# Nanobody mutations against a DUF4440 domain-containing protein from Cytophagales

Target: MPTTATSIRDEIRRANDTFEASFARGDSAAIARLYTDGGVVLPTGMEPIQGTAGIQAFWQGAMEMGIKQVKLKTREVEELEDTAIELGNYTLFAGNGQQIDQGKYMVVWKEQGGHWKLHQDIWNTNIPAAS

Starting nanobody, numbered sequentially: QVQLVESGGGLVQAGGSLRLSCAASGSISRLSTMGWYRQAPGKQRELVAAILGRSNTEYADSVKGRFTISRDNAKNTVYLQMNSLKPGDTAVYYCNLKVLTPSGVQRYWGQGTQVTVSS

Co-folded model of the target and the binder:
């Protein structure tokens, strides 16, 4: 660790803060830039989505469905040289602040251009299937 | 391919009630938005009510307190209970489904069902 006390956990928190803020203001392009150029999201019920344009379109779609706010809570971070693995919990909210989903995620982080970015991002809900 | 089948429209006197139903055939993701829009002659299509997921609802101001949207996720069916109907509620009502896909949101529309409220 540098003597200035910047840690991977602090960098992940800052990126997650940016993700949350960008989502709240509807800025899917800003969200997509938090991923590496070859980043992948792995949503339930569809094929993997790779790359900046696809990731932007996916998050834009989530916003257009009525999801207005995402909260991310880091549980664990394991740092392995140029890679970090984050385990965390997410909560989704609609426009009236009502919680509409809650679950867990795992993110593989990689350094790109001097910044830690999301490289592989998978999540799934804690809400039992009742459909 | 998803198809939306609407039912429950008709003619009713002012002050009366109707219940609209819309069933989605096919497989849809668990995180989806279903809703009702309406279009009166000479007017733009407007949102009436929407439900995201299991219970997050949104209503047009003109129907709050009179209309209730609900959803049976096991049946992929959305309902609109319309009480205290007014002549201004006369319109074609369209079922709407929004599903998240890798390319963004995909939108589906029903064929519409006529609701006519006589004075």
């Amino acid at each position: 660790m540098p003597t200035t006390a910047t840690s991977i956990r602090d960098e992940i928190r800052r990126a997650n803060d940016t993700f949350e803020a960008s989502f709240a203001r509807g800025d899917s392009a800003a969200i997509a830039r938090l991923y590496t150029d070859g980043g992948v999201v792995l949503p339930t019920g569809m094929e993997p989505i790779q790359g900046t344009a696809g990731i932007q379109a996916f998050w834009q779609g989530a916003m257009e469905m009525g999801i207005k706010q995402v909260k991310l809570k880091t549980r664990e971070v394991e740092e392995l040289e140029d890679t970090a693995i984050e385990l965390g919990n997410y909560t989704l909210f609609a426009g009236n602040g009502q919680q509409i989903d809650q679950g867990k995620y795992m993110v593989v982080w990689k350094e790109q251009g001097g910044h830690w970015k999301l490289h592989q991002d998978i999540w799934n809900t804690n809400i039992p299937a009742a459909s | 391919q998803v198809q939306l089948v609407e039912s429950g429209g008709g003619l009713v006197q002012a002050g009366g009630s109707l219940r609209l139903s819309c069933a989605a055939s096919g497989s849809i993701s668990r995180l989806s938005t279903m809703g009702w829009y309406r279009q009166a002659p000479g007017k733009q299509r407007e949102l009436v009510a929407a439900i995201l997921g299991r219970s997050n609802t949104e209503y047009a101001d003109s129907v709050k307190g009179r209309f209730t949207i609900s959803r049976d996720n096991a049946k992929n069916t959305v309902y609109l209970q319309m009480n205290s109907l007014k002549p201004g509620d006369t319109a074609v009502y369209y079922c709407n489904l929004k599903v998240l896909t890798p390319s963004g949101v995909q939108r589906y529309w029903g064929q519409g069902t006529q609701v006519t409220v006589s004075s």

All structures and binding outcomes here were computed, with no affinity measurements behind them.

## The CDR2 and CDR1 loops

The first candidate, S55N+N56A in CDR2, ranked higher than the starting nanobody and became the baseline. S55 had hydrogen-bonded to target Q98, and N56 to target N96 and Q98. Their replacements only brushed the target, while binder L52 gained contact with target I67. Closer nonpolar packing may have outweighed the lost hydrogen bonds, though neither mutation was tested alone.

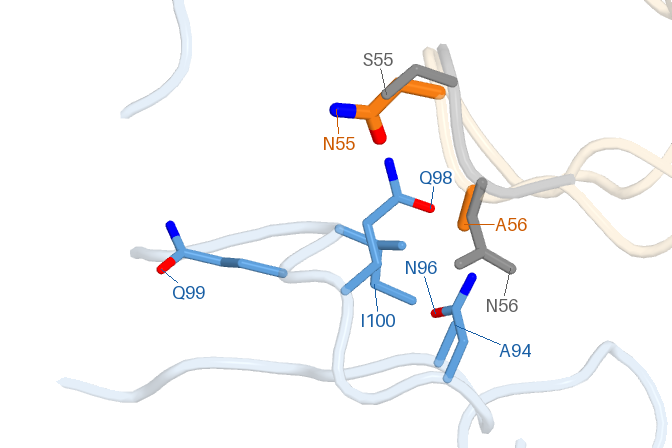
S55N+N56A near target A94, N96, Q98 and I100, with old side chains gray, new ones orange and target residues blue. Dashes in these pictures mark polar contacts in a single prediction; only those that persist from model to model count as bonds in the text.

R54L, also in CDR2, was predicted to be tolerated, without benefit, and the baseline stood. The arginine had touched target I127 and hydrogen-bonded to the backbone of target P128, whereas leucine made no lasting contact. Those interactions apparently contributed little.

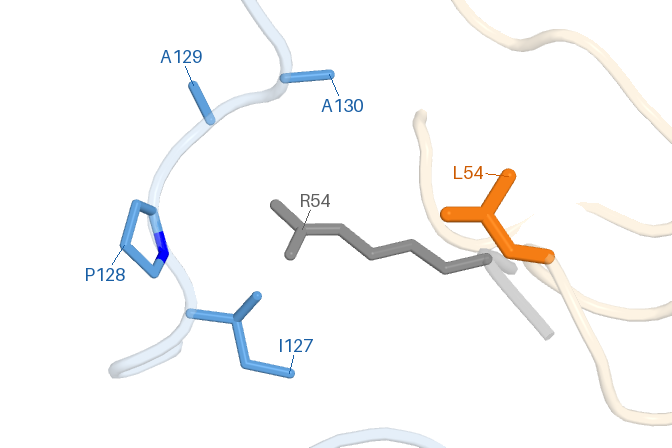
R54L beside target I127 and P128.

S32N in CDR1 was predicted to strengthen binding and was carried forward. Serine and asparagine both merely grazed target M65, so their contacts did not explain the gain.

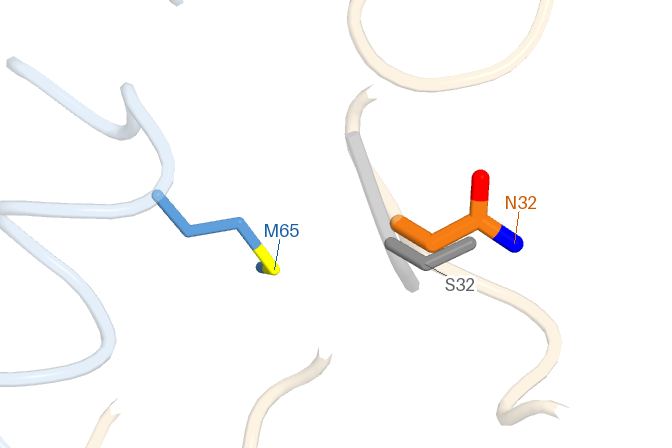
S32N beside target M65.

R30S+N55S+A56N was expected to be a much weaker binder and was dropped. In the baseline, R30 of CDR1 formed a salt bridge with target D101 and rested against target T125, and the short, neutral serine did neither. N56 recovered its hydrogen bonds, but binder L52 and K98 lost nonpolar contacts. Either losing the charge pair or undoing the earlier CDR2 mutations could have contributed.

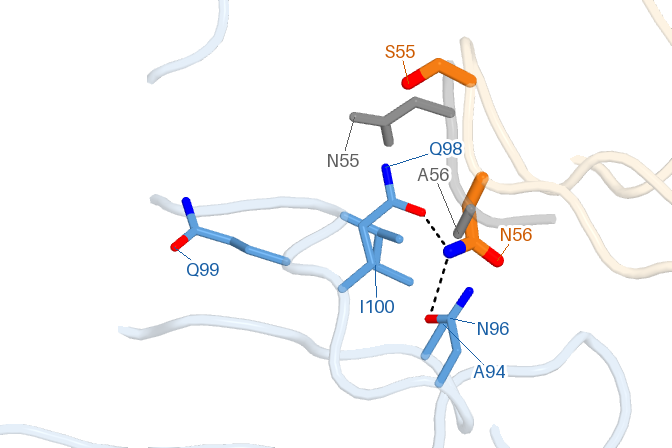
N55S and A56N near target A94, N96, Q98 and I100.

## CDR3 and CDR2 around target M65

V105M in CDR3 left predicted affinity about the same and was not retained. Methionine kept valine's contacts with target G61 and E64 and also reached M65, but the salt bridge from binder R107 to target E64 disappeared. The two effects may have offset each other.

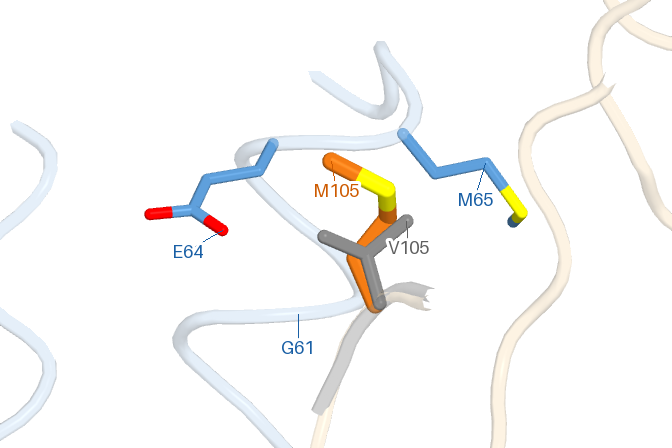
V105M against target G61, E64 and M65.

G53S in CDR2 ranked lower and was set aside. Glycine had made no stable contact, serine scarcely reached target I100, and neighboring binder L52 lost target M65. Glycine permits backbone shapes that other residues resist, so it may have helped position L52.

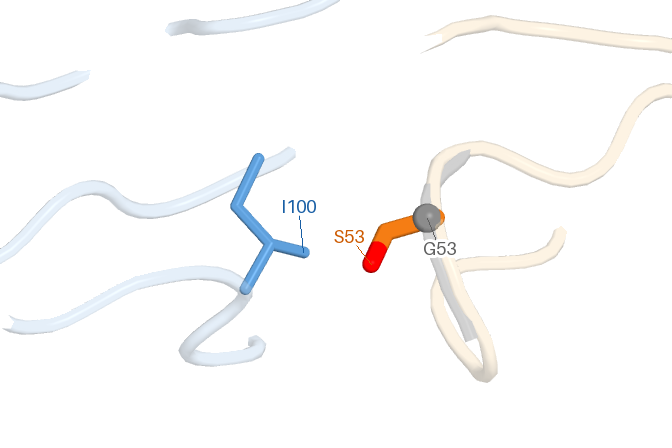
G53S near target I100.

V105M+Q106E in CDR3 ranked level with the baseline, which remained in place. M105 again reached target M65, the R107 salt bridge again vanished, and binder L31 gained target I67. Neither glutamine nor glutamate at binder position 106 engaged the target, consistent with the added charge mattering little.

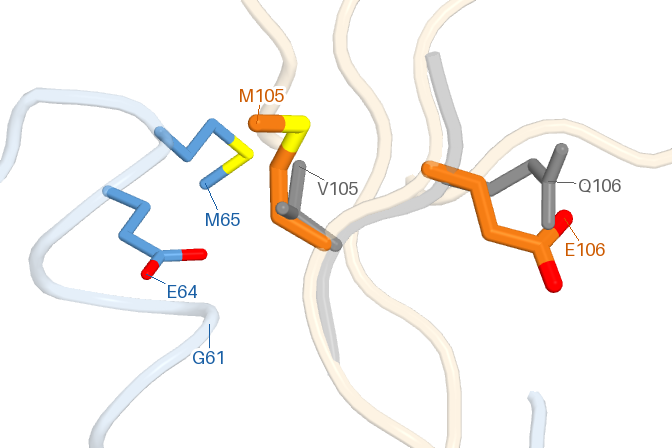
V105M+Q106E with target G61, E64 and M65.

L52S+V99N+P102A was predicted to be severely damaging and was discarded. L52 had lain against target M65, G66, I67 and I100, and serine lost that whole patch. In CDR3, position 99 stayed marginal to target M65, while A102 kept target I49 but lost M46. Removing the leucine was a plausible cause, although this candidate could not separate the mutations.

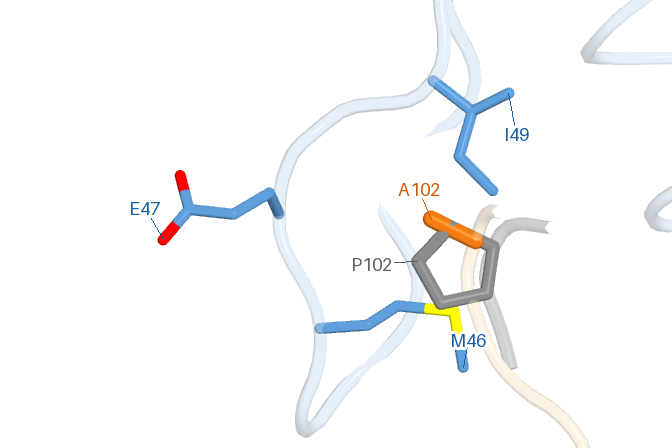
P102A beside target M46, E47 and I49.

## Nonpolar side chains of CDR3 and CDR2

With L100K in CDR3, predicted affinity was far lower, and the baseline was kept. Leucine had nestled against F58, G61, A62 and M65 on a target helix. The lysine variant could not be placed reliably on the target, probably because this nonpolar surface offered nothing to compensate for burying a charge.

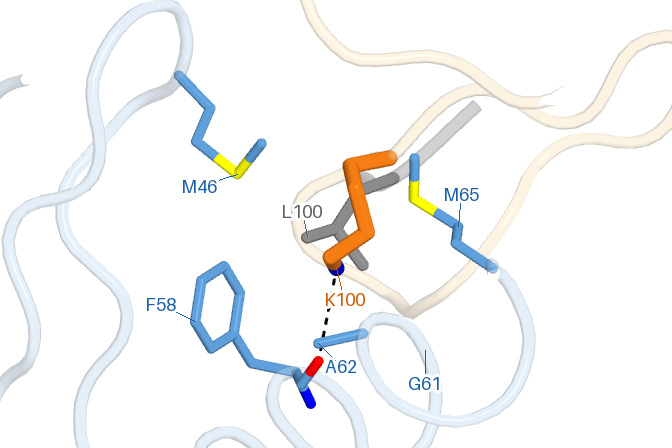
L100K with target M46, F58, G61, A62 and M65.

P102A alone was predicted to be tolerated but was not adopted. Alanine again held target I49 and gave up M46, suggesting that the proline ring was dispensable. The earlier triple mutant's decline therefore more likely involved L52S or V99N.

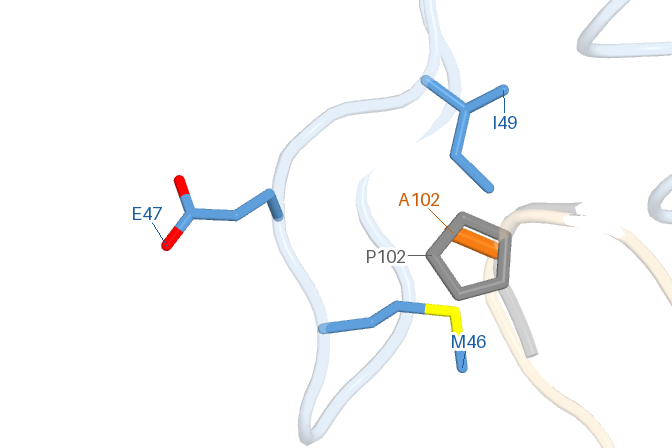
P102A near target M46 and I49.

L52R+G104N ranked far below the baseline and was dropped. R52 left the leucine's nonpolar patch and only skimmed target I100 and D101, while N104 in CDR3 lost glycine's faint contact with target A57 and G61. Small gains elsewhere did not compensate. A charged side chain probably suited the patch poorly, but G104N may have shared the cost.

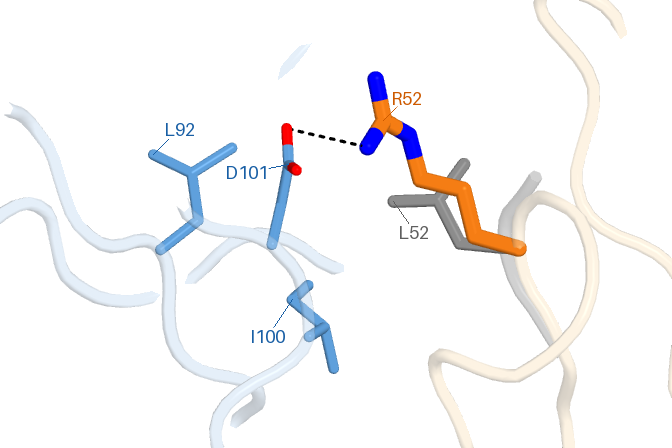
L52R near target L92, I100 and D101, with the old binder superimposed on the new pose.

## Contacts across the three loops

T33N+R54L+V105M was predicted to weaken binding and was not kept. In CDR1, N33 preserved threonine's hydrogen bond to the target M65 backbone and added contact with that residue. L54 remained peripheral and M105 reached M65, but binder L31 and L52 both lost M65, and L52 also lost target I67. Because R54L and V105M had each been neutral, T33N may have crowded its neighbors, though it was not isolated.

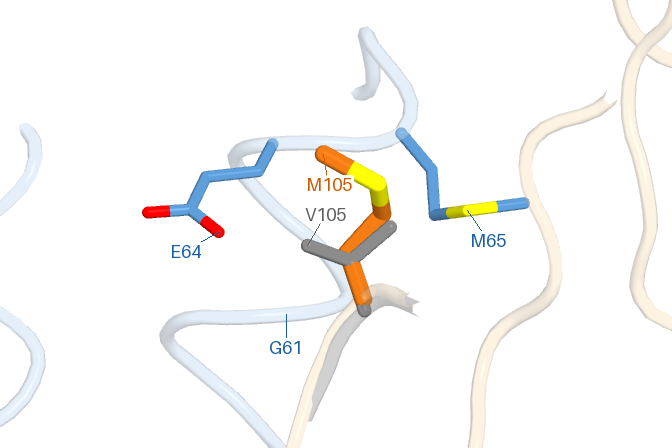
V105M with target G61, E64 and M65.

R30Y+A56S+V105N was expected to be a far weaker binder, so the baseline held. Y30 still touched target T125 but replaced the salt bridge to D101 with a hydrogen bond. S56 sat loosely near target Q98, and N105 traded valine's packing for a hydrogen bond to target E64, which lost its pairing with binder R107. The new hydrogen bonds appeared to be poor substitutes, although no single mutation could be blamed.

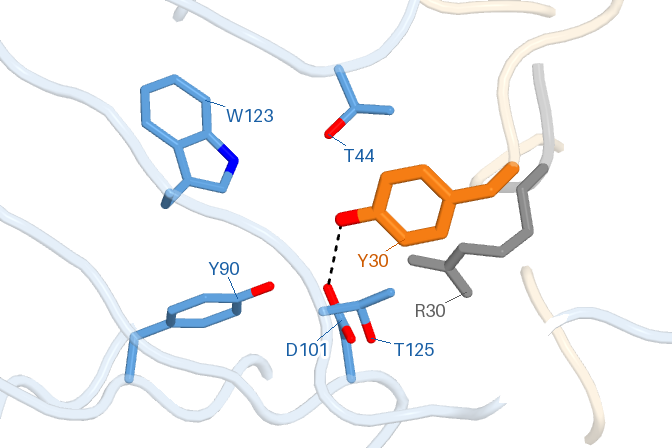
R30Y among target T44, Y90, D101, W123 and T125.

R54Y+T101Y+P102R ranked much lower and was discarded. Y54 settled against target I127, and Y101 in CDR3 stayed as marginal as threonine. R102 kept target M46 and I49 and added hydrogen bonds to the target backbone at E47 and P48. These richer contacts did not account for the decline, which might have reflected loop strain or the cost of stripping water from arginine.

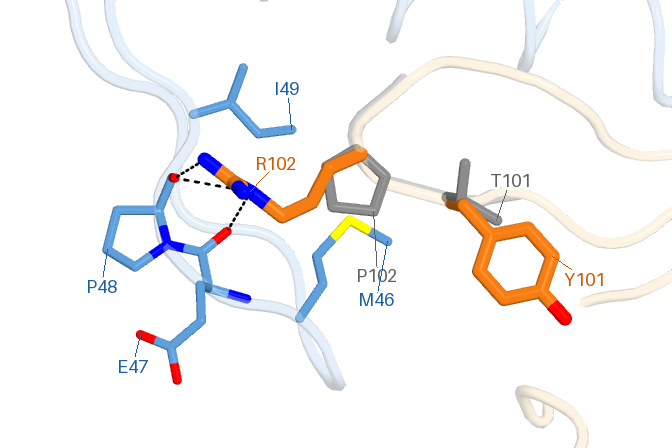
T101Y and P102R near target M46, E47, P48 and I49.

## CDR2 and CDR3 beside target residues 61–67

L52D was predicted to be highly damaging and was not retained. Replacing the leucine that had covered target M65, G66, I67 and I100 left no trustworthy model of the complex. This single mutation supported the inference from the serine and arginine variants that the patch favored a hydrophobic partner.

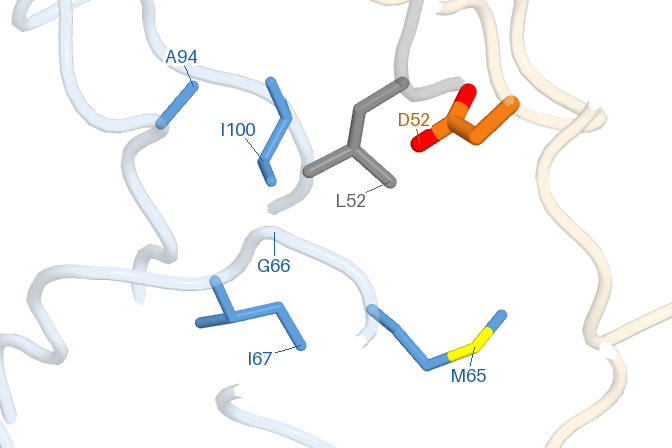
L52D with target M65, G66, I67, A94 and I100.

V105M+Q106E+R107E in CDR3 was expected to be a stronger binder and became the baseline. M105 reached target M65, while neither glutamate engaged the target. Binder L31 gained target I67 and binder L100 gained M46, although L52 lost M65 and I67. Since V105M+Q106E had been neutral, R107E made the difference in this background. The arginine had already lost its salt bridge whenever M105 was introduced alone or with E106, so replacing it may have cost little, but the contacts did not clearly explain the benefit.

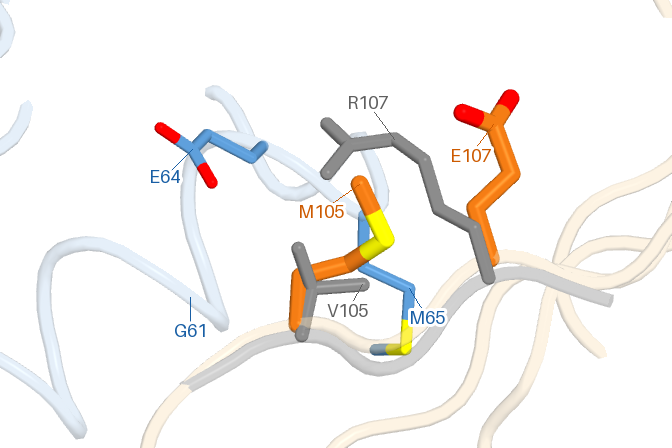
V105M and R107E near target G61, E64 and M65.

## The whole interface

The best design carried S32N+S55N+N56A+V105M+Q106E+R107E. It ranked far higher than the starting nanobody, and its interface was predicted with confidence.

Final nanobody: QVQLVESGGGLVQAGGSLRLSCAASGSISRLNTMGWYRQAPGKQRELVAAILGRNATEYADSVKGRFTISRDNAKNTVYLQMNSLKPGDTAVYYCNLKVLTPSGMEEYWGQGTQVTVSS

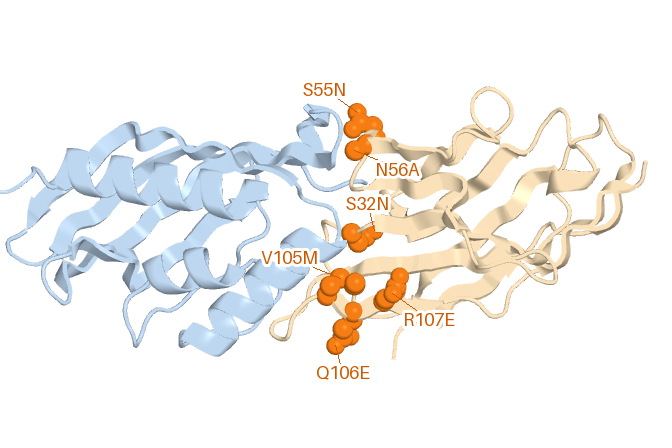
The final complex, with the target pale blue, the binder pale orange and side chains differing from the start as orange spheres.

The predictions favored a nonpolar core around target M65. The clearest preferences were for hydrophobic side chains at binder L100, facing target M46, F58, G61, A62 and M65, and at binder L52, facing target G66 and I100. Binder L31, K98 and M105 also surrounded M65, and T33 hydrogen-bonded to its backbone. Binder R30 supplied a positive charge for target D101, although its replacements were only tested in combination.

Elsewhere in the binder, the models favored N32, G53 and the N55/A56 pair, accepted proline or alanine at 102 and arginine or leucine at 54, and preferred E107 alongside M105 and E106. They argued against charges at binder positions 52 and 100, and against sacrificing nonpolar packing for extra hydrogen bonds.